The binder covered a patch of strands, with the start of an adjoining helix, on a plasmid stabilization system protein from Bacteroidota. Leucines and aromatic side chains lay along the strands, with charged and polar residues around them.

Target sequence: MKVLFLPEIRAYFEELSLILYEKEYFGFFEDAYRYADDLFAEIEKDLPNKSKKPAPEYFEKYGKGMHYTSFKRNKNTTWYVFFNSYRQDQEMFYLVRFLSNNHRIGKYL

The starting design was a helical minibinder of 63 residues: QEDDLRFEILEAMLREALRAGDIEGFARIFARFRRVAPKVDPSLEAIYEDITALRRRFLARRQ

In silico complex, binder last:
């Protein structure tokens, strides 16, 4: 099984630590960096084994026929990852097209 | 449709190989991709041609 990311999603993760630090979610940049790195690593590792639901129509603008799953980071924050699944030769591939958190997109789920 | 998703998956695999520095993996995936799916991002094709050209130069020097 293999988890892949669209280029813009990969770029987002490369910038996520700076975004979180600049918005003052973390007092130290190293903590923001570790948060972003841990989130990316958890998605890449665990997405294949997560429970998956069909994405609501609101999200079709990011990709048709997607599913999504959640990654809880703490008591107040859950990240939602949207992807397509593809099977080739008994191997499953997951292409992540979009992600966001409950504070920004929770009302559409 | 499914062909579009297949192309996106293969392109993502090629980009991941480049990020990891896996030059042999990149060439192997690309060669397989060209045989069954001729449309590919021109920037990835250019990288493949550079790799192939370097291999030809290396082999030619051994003769």
């Amino acid at each position: 099984m293999k988890v892949l990311f669209l280029p813009e999603i990969r770029a987002y993760f490369e910038e996520l630590s700076l975004i979180l630090y600049e918005k003052e979610y973390f007092g130290f940049f190293e903590d923001a960096y570790r948060y972003a790195d841990d989130l990316f690593a958890e998605i890449e590792k665990d997405l294949p084994n997560k429970s998956k639901k069909p994405a609501p129509e609101y999200f079709e603008k990011y990709g048709k026929g997607m599913h999504y799953t959640s990654f809880k980071r703490n008591k107040n924050t859950t990240w939602y990852v949207f992807f397509n699944s593809y099977r080739q030769d008994q191997e499953m591939f997951y292409l992540v097209r979009f992600l966001s958190n409950n504070h920004r997109i929770g009302k559409y789920l | 449709q499914e062909d579009d998703l297949r192309f996106e998956i293969l392109e993502a695999m090629l980009r991941e190989a480049l990020r990891a520095g896996d030059i042999e993996g990149f060439a192997r995936i690309f060669a397989r991709f060209r045989r069954v799916a001729p449309k590919v991002d021109p920037s990835l094709e250019a990288i493949y041609e550079d790799i192939t050209a370097l291999r030809r130069r290396f082999l030619a020097r051994r003769q």

All structures and binding outcomes here came from computed models of the interface, not from measurement. Each variant was built on the working design, the best so far, and compared with it. Replacements always refer to the binder.

## Variant 1: A27N

For A27N, in helix 2, the predicted outcome was a large gain of affinity. The starting design could not be placed reliably on the target, whereas this variant could. N27 itself made no consistent contact with the target, so the contacts did not explain the gain. The replacement was carried forward.

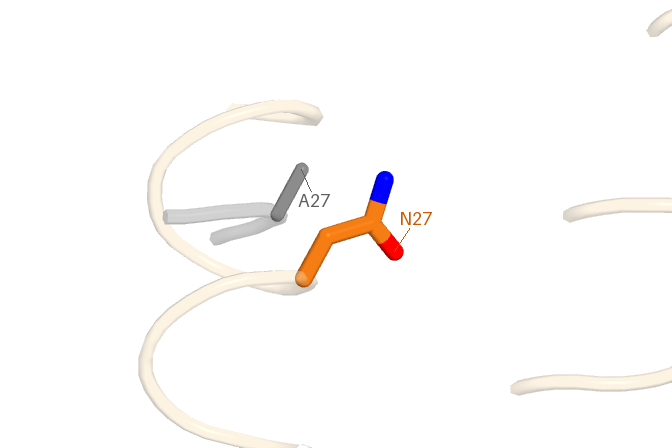
A27N, with no target residue near enough to draw; close-ups show the old side chain in gray, the new in orange and target residues in blue. Here and below, any dashes link polar atoms that lie close in one sampled model; some don't hold up in repeat predictions, and the text doesn't count them.

## Variant 2: R15G/E16Q/R19L/R32H

Introducing R15G/E16Q/R19L/R32H gave far looser predicted binding. In helix 1, R15 had rested on target P7, E16 had formed salt bridges with target K2 and R10, and R19 had lain against target R10. In helix 2, R32 had hydrogen-bonded to target Q88. With all four charges removed, no dependable pose remained, and no one replacement could be blamed.

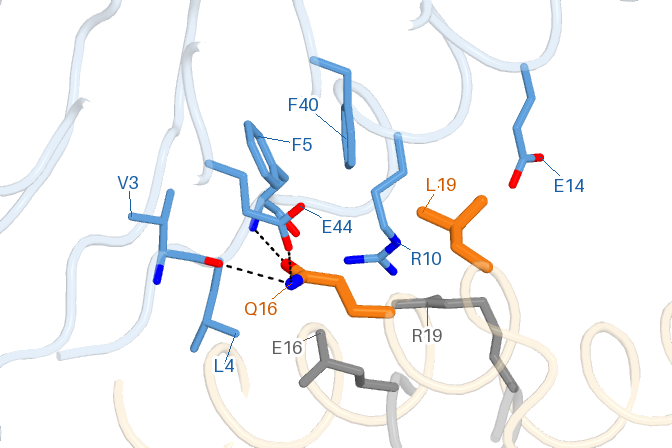
E16Q and R19L near target L4, R10, E14 and E44.

## Variant 3: E8N/I9E/E11Y/E16H

Grafting E8N/I9E/E11Y/E16H onto the working design greatly loosened its modelled grip, leaving its placement uncertain. Binder E8 had paired with target R97, I9 had nestled among target Y86, F93 and L95, and E11 had touched target P7. A carboxylate in that hydrophobic cluster was plausibly costly, but so was losing the salt bridges of binder E16.

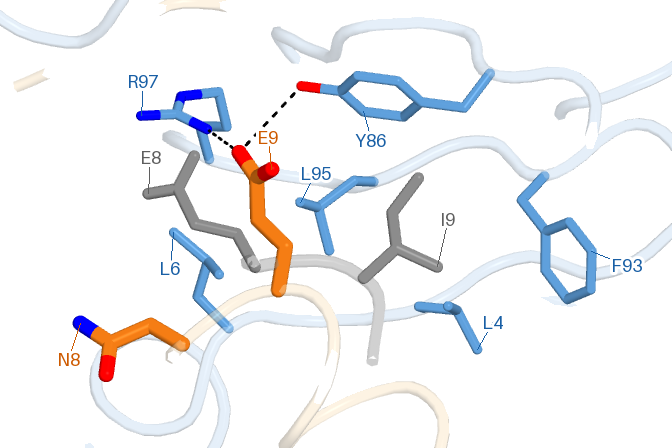
I9E and E8N with target Y86, F93, L95 and R97.

## Variant 4: R19M

With R19M, predicted affinity decreased relative to the working design. The arginine had packed against target R10 despite their like charges. Methionine only grazed it, and binder I9 lost its contact with target L95. Any relief from repulsion apparently failed to make up for these changes.

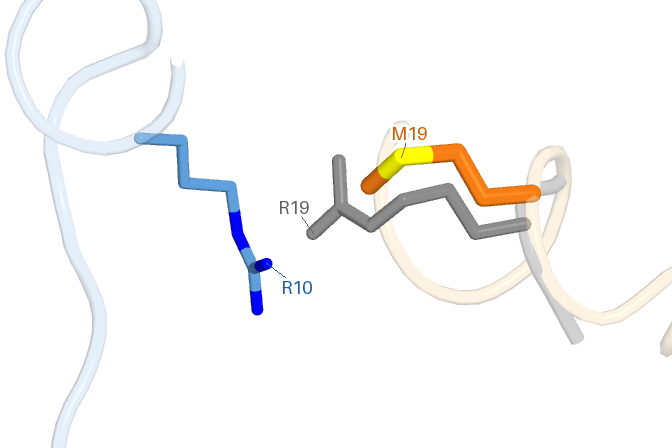
R19M beside target R10.

## Variant 5: L5Y/I9M/M13L/R32S

For L5Y/I9M/M13L/R32S, the prediction was a large loss of affinity, with no reliable pose. Binder L5, I9 and M13 had formed a hydrophobic stripe along helix 1, running from target N84 and Y86 across L95 to F93 and L4. Reshaping all three may have spoiled the fit, though the hydrogen bond from binder R32 to target Q88 was also at stake.

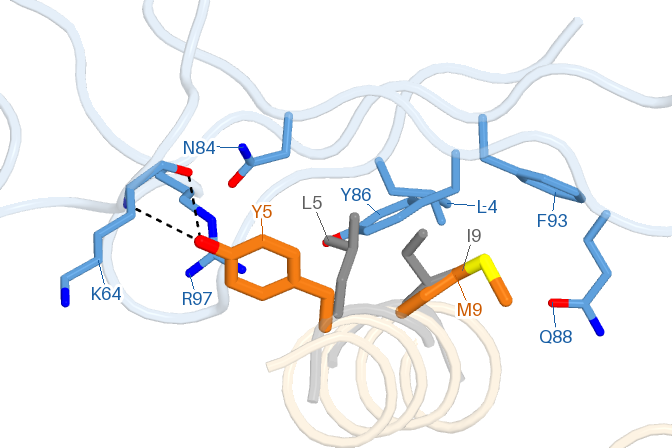
L5Y and I9M with target L4, N84, Y86 and F93.

## Variant 6: R32Q

Introducing R32Q gave tighter predicted binding, and the replacement joined the working design. Both side chains hydrogen-bonded to target Q88, so the contacts alone did not account for the difference. A shorter, neutral amide may have made that bond at less cost than a long, charged arginine.

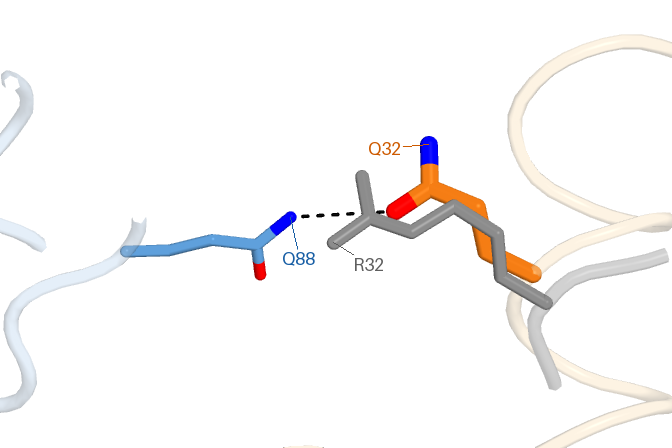
R32Q beside target Q88.

## Variant 7: R6E/E11Y

Adding R6E/E11Y to the working design loosened its computed grip. Locally, both looked reasonable. Like the arginine, E6 lay against target Y86 and hydrogen-bonded to target Q88, and it added a hydrogen bond to that tyrosine. Y11 settled on target P7, which E11 had only brushed. Farther along the helix, however, binder E16 lost its salt bridge with target K2, which may have mattered more, even though its unfavorable closeness to target E44 also disappeared.

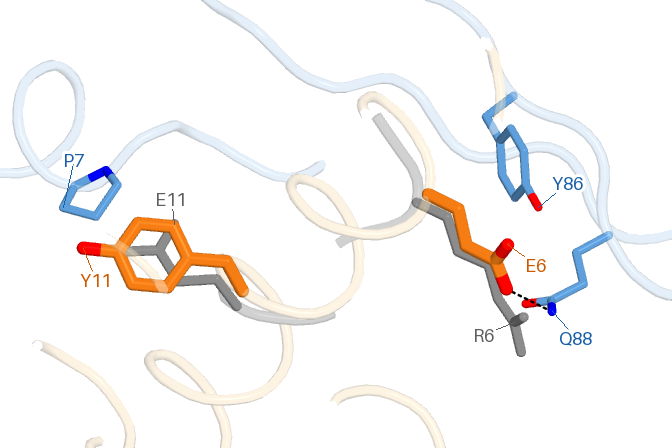
R6E and E11Y with target P7, Y86 and Q88.

## Variant 8: M13S

With M13S, computed affinity fell below that of the working design. Methionine had reached onto target L4 and F93, while the small, polar serine scarcely met either, suggesting a need for hydrophobic bulk here. The salt bridge from binder E16 to target K2 was also lost, and a new contact between binder E2 and target Y86 did not compensate.

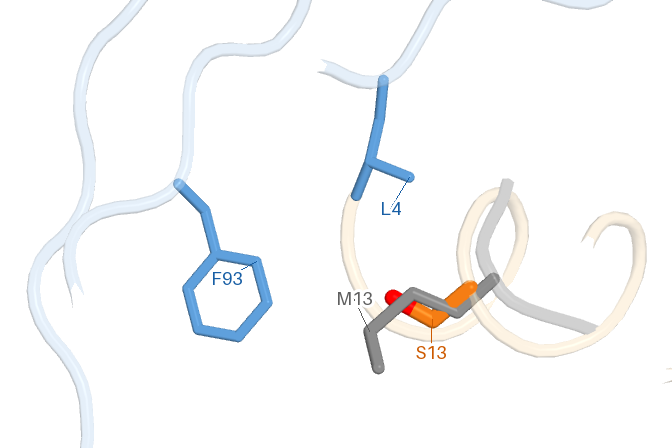
M13S facing target L4 and F93.

## Variant 9: R15G

For R15G alone, the predicted outcome was a large loss of affinity, and the binder no longer docked convincingly. Glycine removed the side chain that had leaned on target P7, and its flexibility probably weakened helix 1. This replacement could have been enough to cause the loss in variant 2.

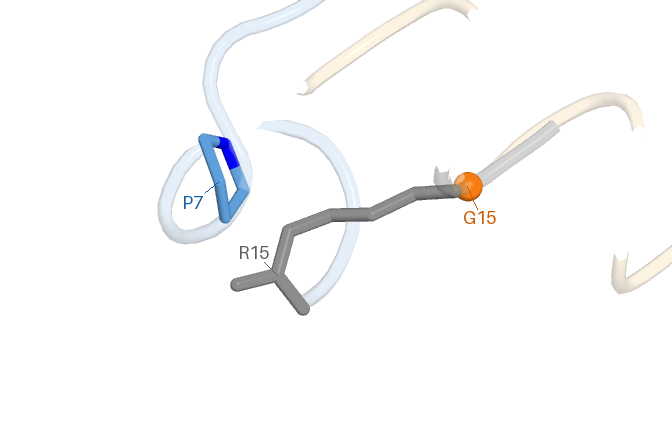
R15G beside target P7.

## Variant 10: L5V/E16K

Introducing L5V/E16K made predicted binding far looser and left no trustworthy pose. Valine shortened a side chain that had touched target N84, Y86 and L95. Lysine reversed a charge that had paired with target K2 and R10. Repulsion from those basic residues was a likely contributor, but the two replacements were not tested apart.

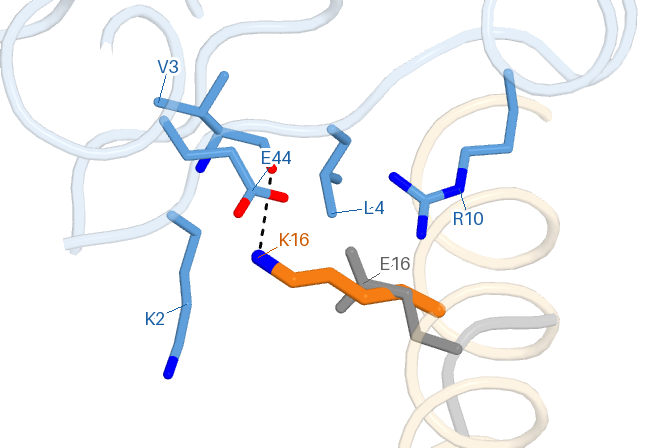
E16K near target K2, R10 and E44.

## Variant 11: R19Y

Grafting R19Y onto the working design weakened its predicted hold. Tyrosine still lay against target R10 and removed the like-charge pairing, so the contacts offered no clear cause. Since methionine had also fared worse, arginine's charge or reach may have suited this edge of the site, near the acidic target E14.

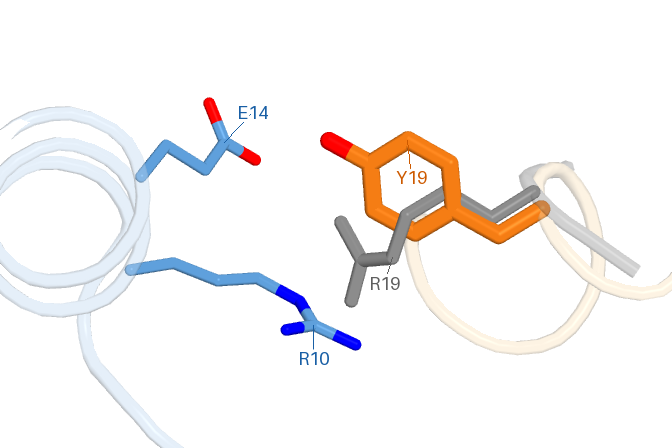
R19Y with target R10 and E14.

## Variant 12: E8W

With E8W, predicted affinity dropped far below that of the working design, and the pose became uncertain. The glutamate had formed a salt bridge with target R97. Tryptophan could not replace that bond, and its large ring may have been too bulky for the space beside target L6.

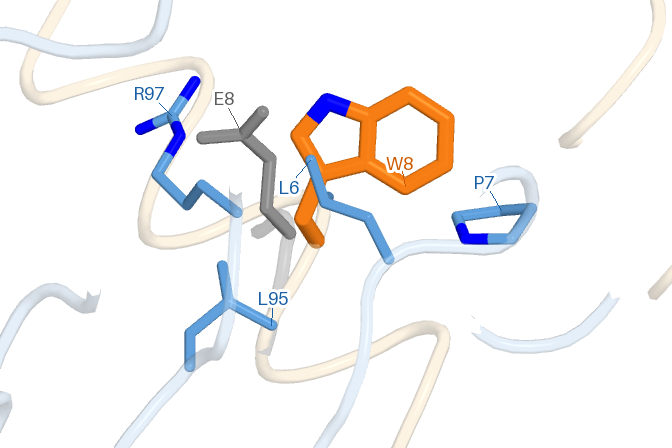
E8W among target L6, P7, L95 and R97.

## Variant 13: A12V

For A12V, the prediction was essentially no change in affinity. Alanine had touched target L4, and valine reached target F5 as well. Meanwhile binder E16 lost both its bridge to target K2 and its proximity to target E44. These effects may have cancelled, and the working design kept alanine.

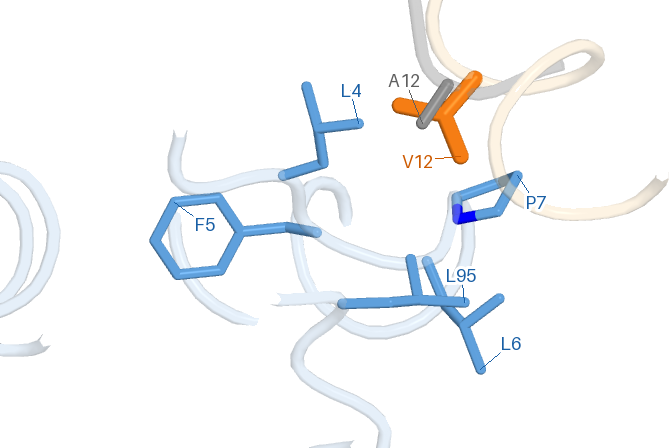
A12V near target L4, F5 and L6.

## Variant 14: D3P/R6E/E8H/I9V

Introducing D3P/R6E/E8H/I9V tightened predicted binding, and all four were carried forward. Position 3, at the start of helix 1, had no persistent target contact before or after. E6 stayed against target Y86 and hydrogen-bonded to it, where R6 had bonded to target Q88. H8 traded the salt bridge with target R97 for packing against target L6. V9 kept target Y86 and L95 but gave up isoleucine's contacts with target L4 and F93.

No single replacement could take the credit, and R6E had earlier been part of a losing pair. The salt bridge to target R97 was evidently dispensable in this combination, which made bulk the likelier problem with E8W.

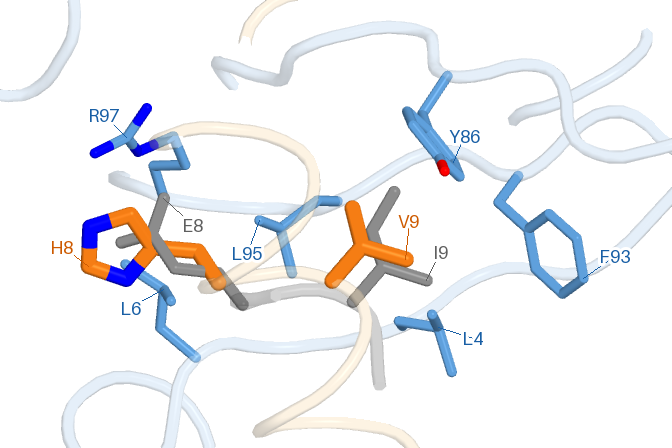
I9V and E8H with target L4, L6, Y86, F93, L95 and R97.

## Variant 15: R15D/R34E

Grafting R15D/R34E onto the working design improved its modelled grip, and both were kept. Aspartate still rested on target P7, so the trouble with glycine had probably not been the loss of positive charge. Position 34, in helix 2, made no steady contact in either form.

Elsewhere, binder R19 gained a salt bridge with target E14, a possible source of the improvement. Against that, binder E11 came near the like-charged target E8, binder E6 lost its hydrogen bond to target Y86, and binder A12 left target L4. The shares of the two replacements could not be separated.

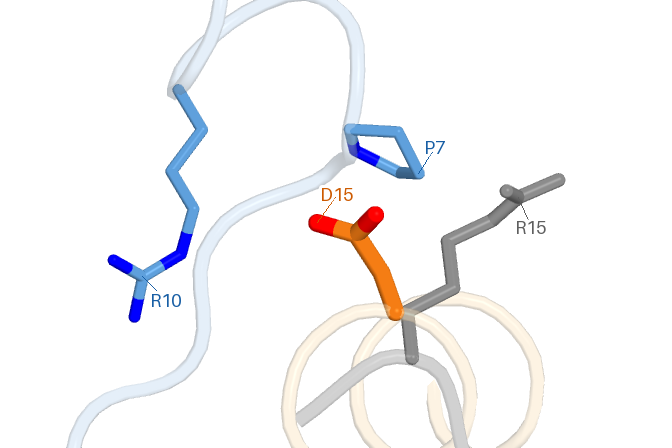
R15D with target P7 and R10.

## Variant 16: E16W

With E16W, predicted affinity decreased relative to the working design. Glutamate had bridged target K2 and R10, whereas tryptophan found no lasting contact. Made on its own, this replacement supported the inference that an acidic side chain suited that basic pair.

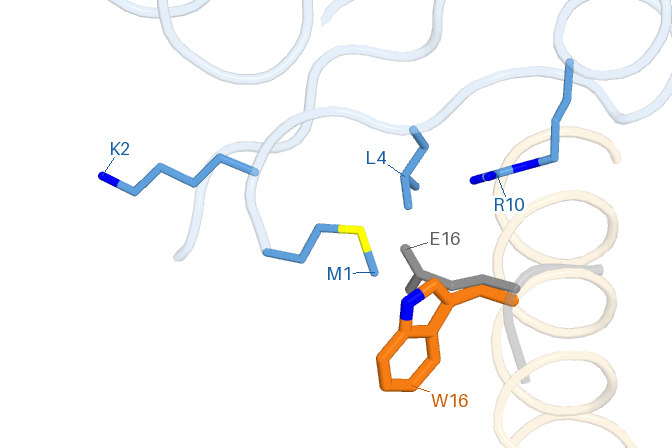
E16W near target K2, L4 and R10.

## Variant 17: E6R/E11R

For E6R/E11R, the predicted outcome was about the same affinity, and the working design stood. R6 remained against target Y86 and added hydrogen bonds to it and to target Q88. R11 turned the repulsion from target E8 into a salt bridge, and binder H8 gained a hydrogen bond to target R97. These exposed polar bonds may have barely repaid the cost of displacing water and ordering long side chains.

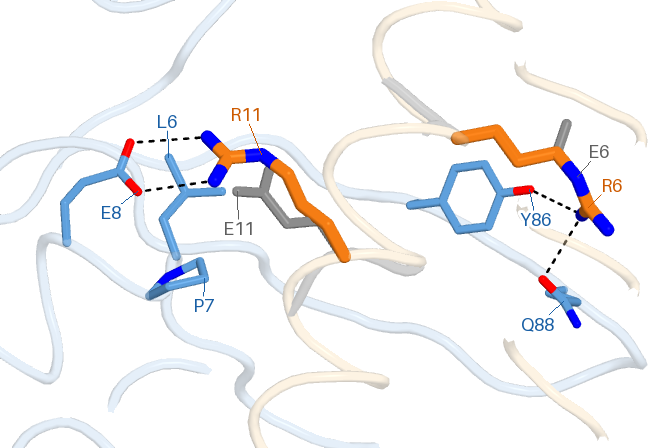
E11R and E6R with target P7, E8, Y86 and Q88.

## The final design

The best design was variant 15, which carried D3P/R6E/E8H/I9V/R15D/A27N/R32Q/R34E. It had a confidently modelled interface and was predicted to bind far better than the start.

Final sequence: QEPDLEFHVLEAMLDEALRAGDIEGFNRIFAQFERVAPKVDPSLEAIYEDITALRRRFLARRQ

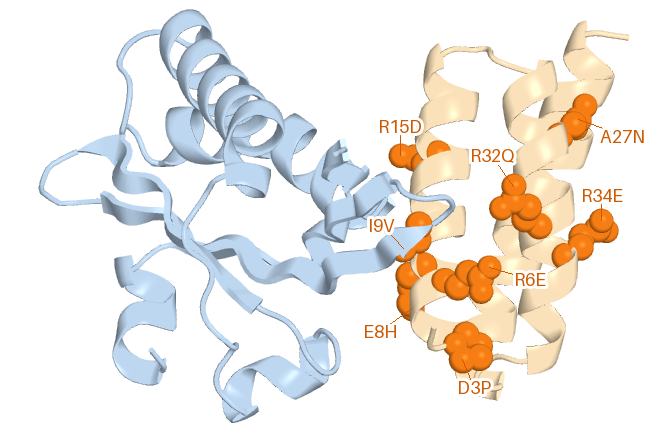
The whole final complex, with the target in pale blue, the binder in pale orange and side chains that differ from the start as orange spheres.

## What this target wants

The predictions favored a binder whose first helix laid hydrophobic side chains across the target's strands: L5 on target N84 and Y86, V9 on target Y86 and L95, and M13 on target L4 and F93. Polar residues flanked this stripe, with binder Q1 and E6 against target Y86, H8 against target L6 and R97, and E11 and D15 against target P7.

Toward the end of that helix, the models preferred glutamate at binder position 16, between target K2 and R10, and arginine at 19, within reach of target E14. In helix 2 they preferred glutamine at 32, bonded to target Q88, and asparagine at 27, for reasons the contacts did not reveal.

The clearest binder choices to avoid were tryptophan at 8 or 16, serine at 13, glycine at 15, and methionine or tyrosine at 19. Each lowered predicted affinity on its own, while simply adding contacts around positions 6, 11 and 12 did not raise it.